Redesigning a nanobody against an Acetobacteraceae response regulator

Target, a response regulator from Acetobacteraceae: MDNRVLAGRVVLVADDEPMILEILAEHCASLDMTVFEAGDGVQALRLVEARPEIEIVVTDVRMPGLDGPSLVERASSIRPDLKVIFVTGYTTYRSSVWPILRKPFDLDQLETALCRALTEAGSTQE

Starting binder, a 113-residue nanobody: DVQLVESGGGLVQPGGSLRLSCAASESDYFKPDLAWYRQGPGEQRELVAVILMHGHAVYADSVKGRFTISRDNAKNMVYLLMSNLRPEDTAVYYCNRMLEHPWGQGTQVTVSS

Predicted structure:
Amino acid sequence: MDNRVLAGRVVLVADDEPMILEILAEHCASLDMTVFEAGDGVQALRLVEARPEIEIVVTDVRMPGLDGPSLVERASSIRPDLKVIFVTGYTTYRSSVWPILRKPFDLDQLETALCRALTEAGSTQE
Amino acid sequence: DVQLVESGGGLVQPGGSLRLSCAASESDYFKPDLAWYRQGPGEQRELVAVILMHGHAVYADSVKGRFTISRDNAKNMVYLLMSNLRPEDTAVYYCNRMLEHPWGQGTQVTVSS
């Protein structure tokens, strides 16, 4: 996968498990992306509000307090152009709007999802 | 099917060191992100360390600063160097791709005075 497409693009990763958060952030950094990290949905929402350069949010579905779907609902109302990828392990969560990346996944799967979300005009998700 | 063989475990005193090794029967099996897991008595298997494809390592807080994951792509091997071992590190240790099956038999690490 040609990572030049993602270089310099700005992602927020949100997960309440610190090791998973670090892994997601390092995967994105390996693609030369600019990475913001949030350990919960409230922190993630604050970053979306404070950082207009964020183009896409990669968020866990289940987080204590403000969960992924609630984060995305609020973030999308503030930033209608914001792109979203959900990541999930054991949930039966489904979205007709946003792609879902199931854990476990490798770098190629994450890269493909990021490229599709950030470069596709006319994506069926929109 | 791939076979995974973990080795290098044993009985060690607290403060001691061990180096675990893991081999896979398929070449390039360890090209993606690689992980060590452990399962203590009566516990669920937990992620301990990950080495990403580009070489960056991520560790569980309980082992940061004491454990080092590495790989040797030429030998198709992954390693876990464990230093300053504690009784709570007692577990069966397993290697694999992150959250992948199948599992090997693991290698027992016992830390006891």

The target site has two parts. A helix presents hydrophobic Met19, Ile20, Ile23 and Leu24 beside Glu22, Glu26, His27 and Ser30, while a loop from Lys103 to Asp106 leads into helical Leu107 and Asp108. Numbering runs sequentially along each chain, with no antibody scheme. All structures and binding outcomes here are computed, and none has been tested experimentally.

Each design is made from, and compared with, the best so far, called the reference. The first reference is the starting nanobody, which cannot be placed reliably on the target.

Design 1. V50F enlarges a valine in the binder's CDR2 that has no dependable contacts yet. The predicted affinity goes down. The binding position remains uncertain, so no contact can explain the drop.

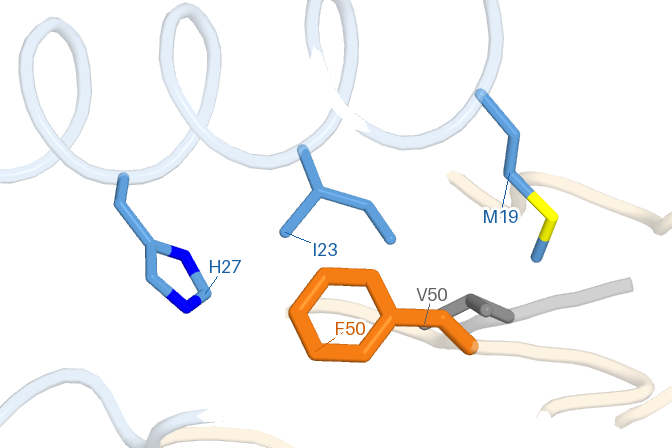
V50F near target Met19, Ile23 and His27, with the old side chain gray, the new one orange and target residues blue. The close-ups each come from a single predicted structure, whose polar contacts are dashed; only those that persist from model to model count as bonds in the text.

Design 2. D33L removes a charge from CDR1 and H54R adds one to CDR2, both at positions without known partners. In a word, the prediction is worse. The complex is still unresolved, and neither substitution can be singled out.

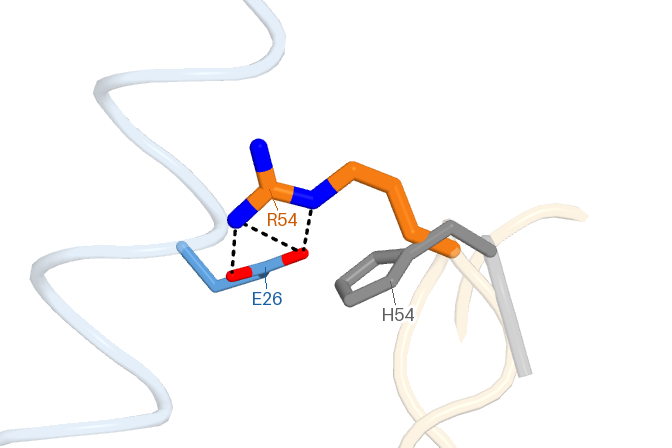
H54R near target Glu26, with the old binder laid onto the new pose.

Design 3. L52R trades a CDR2 leucine, its contacts also unknown, for arginine. With it, the binder is predicted to hold the target less firmly. Again, there is no trustworthy structure to say why.

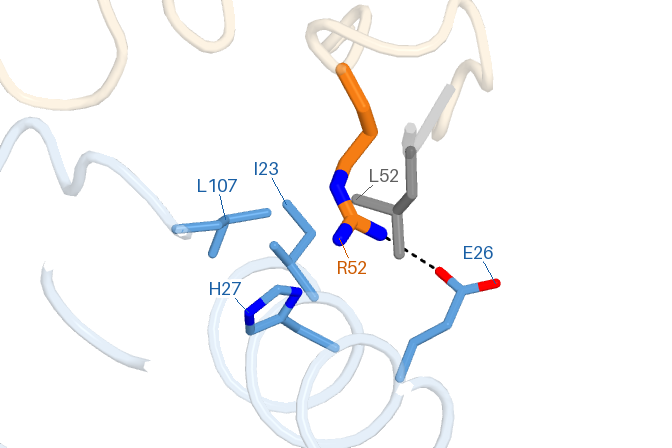
L52R near target Ile23, Glu26, His27 and Leu107.

Design 4. L99F puts an aromatic ring in place of a CDR3 leucine with no established partners. This is likely an improvement, and it becomes the reference. A credible pose emerges, with binder Phe99 against target Lys103, Pro104 and Phe105. The broad ring probably gives the nanobody an anchor on this loop.

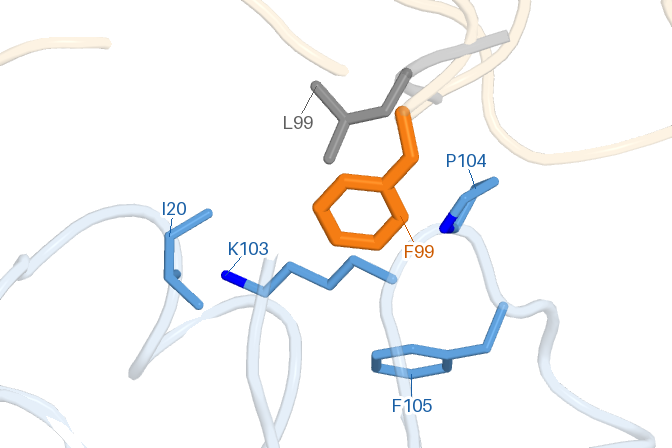
L99F near target Ile20, Lys103, Pro104 and Phe105.

Design 5. D33Y replaces binder Asp33, which now hydrogen-bonds to target His27. Predicted affinity falls. The pose becomes uncertain again, perhaps because the bond is lost or the bulky ring fits poorly.

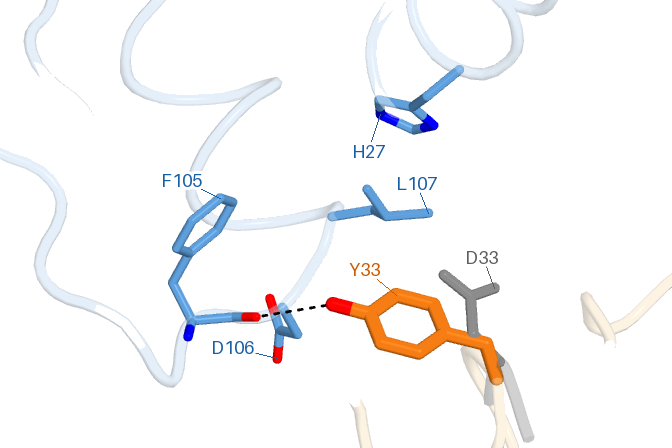
D33Y near target His27, Phe105, Asp106 and Leu107.

Design 6. L52M changes the binder leucine resting against target Glu26. The computed verdict, in a word, is better, and Met52 is carried forward. It touches target His27 as well as Glu26, suggesting that a flexible, unbranched, nonpolar chain follows the helix surface more closely.

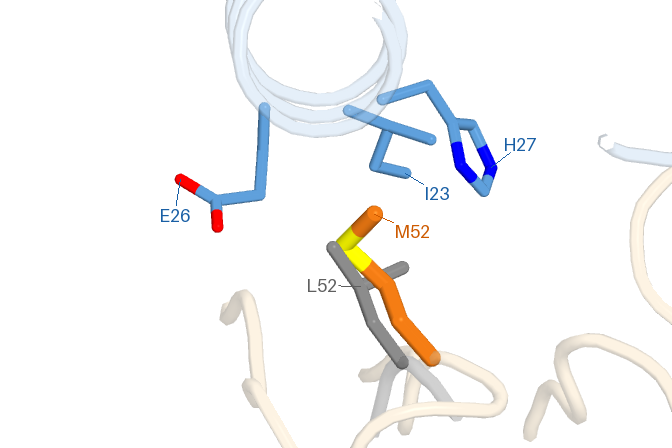
L52M near target Ile23, Glu26 and His27.

Design 7. H54R replaces a histidine that grazes target Ser30, and V58I extends a CDR2 valine lying on target Met19, Glu22 and Ile23. The modelled grip loosens. Both new residues keep the same partners, while binder Val50 gains target Met19 and binder Met53 loses target Leu107. These small shifts do not clearly explain the result.

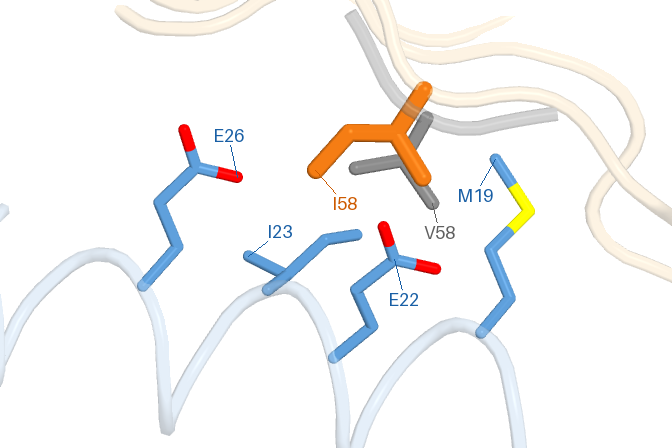
V58I near target Met19, Glu22, Ile23 and Glu26.

Design 8. D33Q swaps the aspartate bonded to target His27 for a longer, neutral amide. It is likely a large setback. The binder no longer has a reliable placement, which suggests that this reference depends on the aspartate's hydrogen bond.

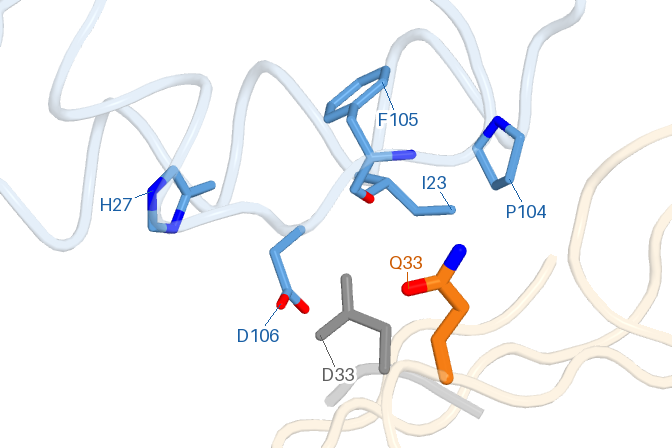
D33Q near target Ile23, His27, Phe105 and Asp106.

Design 9. D33Q, M53R, H56K and V58I arrive together. On the target, the old residues respectively bond to His27, touch Leu107, touch Glu26, and cover Met19, Glu22 and Ile23. Predicted affinity goes up, and all four enter the reference. The pose shifts, bringing binder Gln33 and Phe99 onto target Leu107 and binder Ile58 onto target Glu26. Binder Arg53, Lys56 and the unchanged Arg97 form salt bridges with target Asp108, Glu26 and Asp106, respectively. Charge pairing plausibly outweighs the lost His27 bond, so a substitution that hurts alone can be tolerated in company.

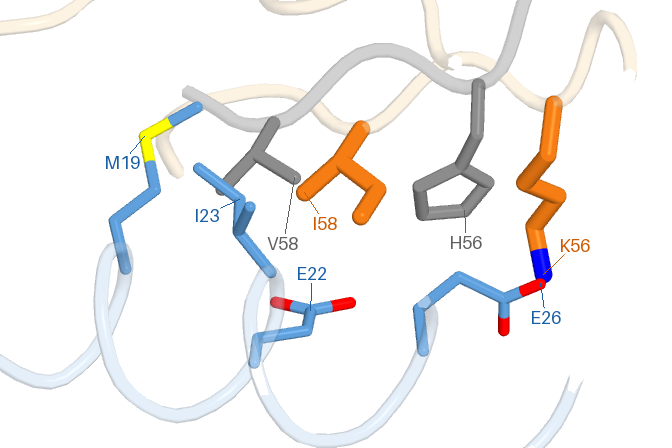
V58I and H56K near target Met19, Glu22, Ile23 and Glu26.

Design 10. R53H replaces the arginine paired with target Asp108, and E100Y replaces a CDR3 glutamate lying against target Lys103. Summed up in a word, the prediction is worse. Binder His53 only brushes target His27 and Ser30, while binder Tyr100 meets target Gly89, Lys103 and Pro104. The extra packing may not repay the lost salt bridge, though the effects cannot be separated.

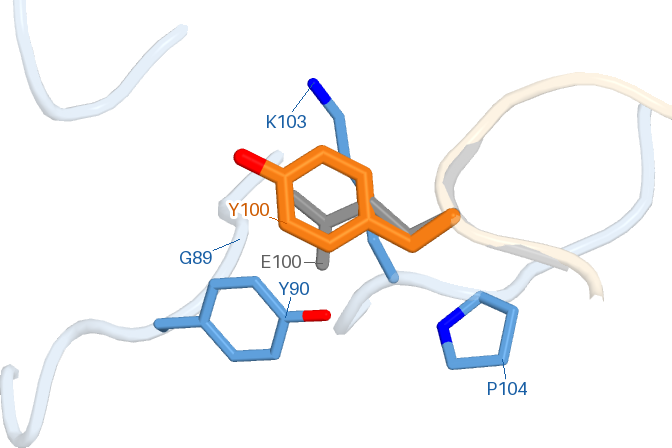
E100Y near target Gly89, Tyr90, Lys103 and Pro104.

Design 11. M98V and E100L change the neighbors of binder Phe99, which touch target Ile23 and Lys103, respectively. With both, the binder is expected to hold on more firmly, and the pair is kept. Binder Val98 meets target Leu107, and binder Leu100 lies along target Phe105 and Asp106. Between them, Phe99 gains target Ile23 and a backbone-to-backbone hydrogen bond with target Phe105. Binder Lys56 also pairs with target Glu22. Shedding a negative charge near the target's Asp106 may help CDR3 settle, but neither substitution is tested alone.

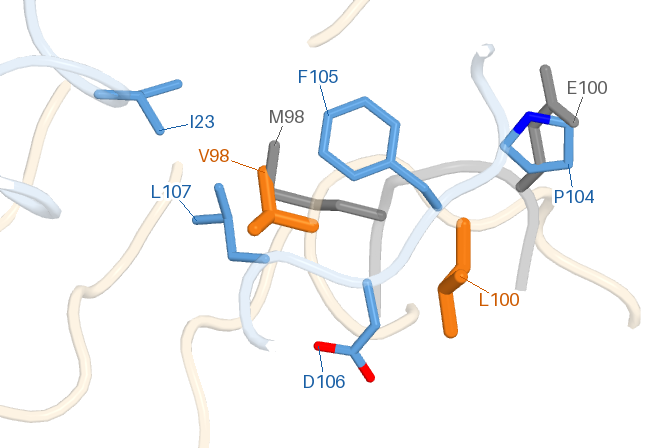
E100L and M98V near target Ile23, Phe105, Asp106 and Leu107, with the old binder laid onto the new pose.

Design 12. V50Y and I58V alter residues that share target Ile23, while F99G and L100I alter residues that share target Phe105. Binder Phe99 also reaches target Ile20, Ile23, Leu24, Lys103 and Leu107. The set is likely a major setback. No dependable pose survives. Removing the well-surrounded ring is an obvious suspect, although tyrosine at binder position 50 could also crowd the helix.

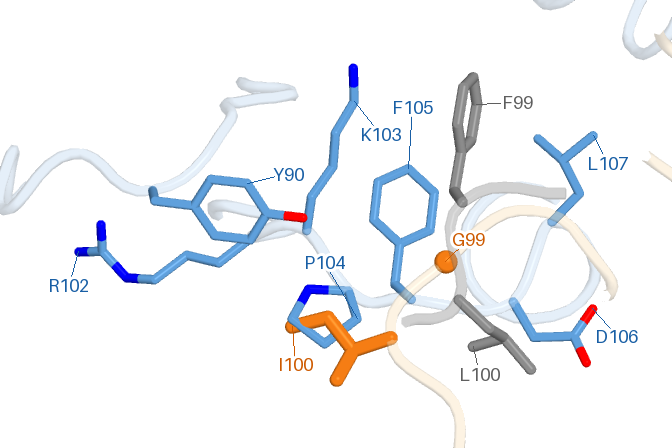
F99G and L100I near target Lys103, Pro104, Phe105 and Leu107, with the variant laid onto the earlier pose.

Design 13. Q33T and V98I change residues touching target Leu107, I58S changes one on the target helix, and F99Y adds a hydroxyl to the ring between helix and loop. Predicted affinity drops sharply, and the placement becomes unreliable. Hydroxyl groups may be costly on these hydrophobic surfaces, but any of the four substitutions could contribute.

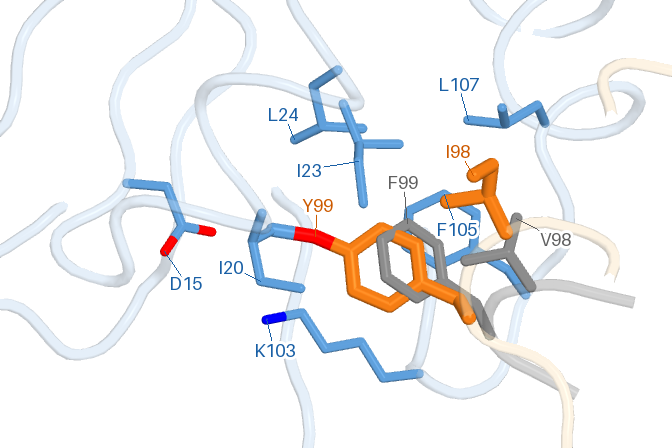
F99Y and V98I near target Ile20, Ile23, Leu24, Phe105 and Leu107.

Design 14. I58Y replaces only the isoleucine covering target Met19, Glu22 and Ile23. In short, the prediction is far worse. The new contacts cannot be trusted, but since both valine and isoleucine fit here, tyrosine is probably too large.

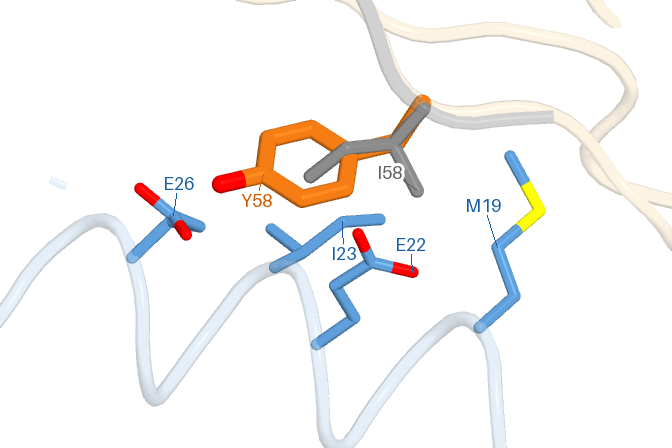
I58Y near target Met19, Glu22, Ile23 and Glu26, with the variant laid onto the earlier pose.

Design 15. Q33N shortens the glutamine on target Leu107, and H54R replaces the histidine skimming target Ser30. The modelled hold is firmer, making this the reference. Binder Asn33 scarcely reaches Leu107, while binder Arg54 forms a salt bridge with target Glu26 and lies over Ala29 and Ser30. Binder Arg53 and Lys56 lose their bridges to target Asp108 and Glu26. H54R also appears in two unfavorable designs, so any benefit may depend on the shifted pose or on its pairing with Q33N.

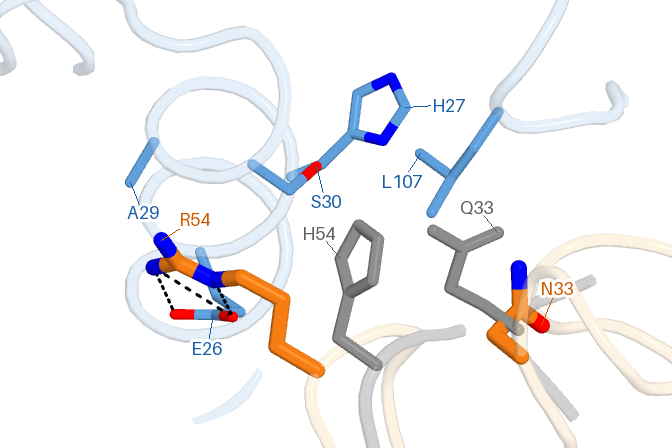
H54R and Q33N near target Glu26, His27, Ala29, Ser30 and Leu107.

Design 16. V50L adds one carbon to the binder side chain resting on target Ile23. It is likely a large setback. Leucine still touches Ile23, but binder Met52, Arg54 and Lys56 lose their packing against target Ile23, Ala29 and Glu22, respectively. Despite gains at target Pro104, Leu107 and Asp108, the longer side chain may wedge CDR2 away from the helix.

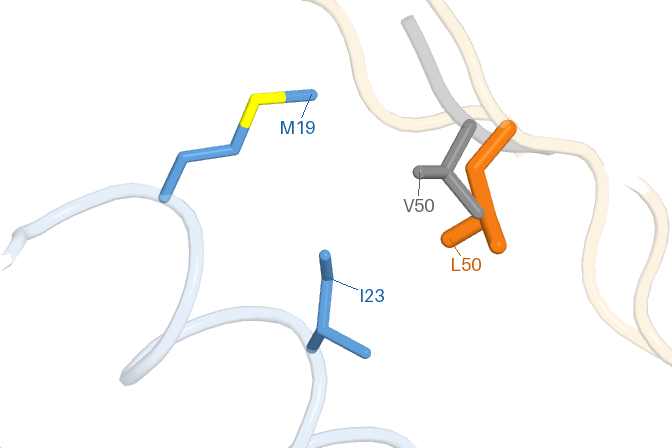
V50L near target Met19 and Ile23.

The best overall is design 15, which has a confidently modelled interface and is predicted to bind far better than the start. It carries D33N, L52M, M53R, H54R, H56K, V58I, M98V, L99F and E100L.

Final sequence: DVQLVESGGGLVQPGGSLRLSCAASESDYFKPNLAWYRQGPGEQRELVAVIMRRGKAIYADSVKGRFTISRDNAKNMVYLLMSNLRPEDTAVYYCNRVFLHPWGQGTQVTVSS

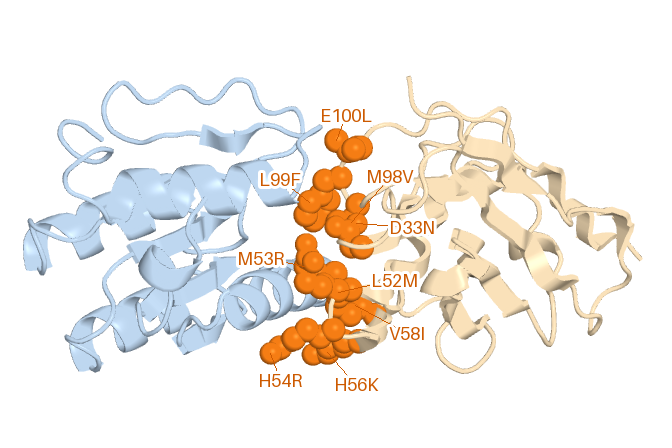
The final complex, with the target pale blue, the binder pale orange and side chains that differ from the start as orange spheres.

The predictions favor a hydrophobic CDR3 built around phenylalanine at binder position 99. Its ring sits among target Ile20, Ile23, Leu24, Phe105 and Leu107, and its backbone bonds to the target loop, with binder Val98 and Leu100 on either side. Against the target helix, the binder does best with modest nonpolar side chains: valine at 50, methionine at 52 and isoleucine at 58. Around that core, positive charges suit the acidic rim, with binder Arg54, Lys56 and Arg97 pairing with target Glu26, Glu22 and Asp106.

On the binder, the predictions argue against enlarging Val50 or putting tyrosine at 58, and both designs that replace Phe99 fare far worse, though each has other changes. Positive charge is not welcome everywhere, as arginine at 52 shows in the starting nanobody. Position 33 depends on context: aspartate is favored while it bonds to target His27, and neutral amides succeed only alongside other substitutions.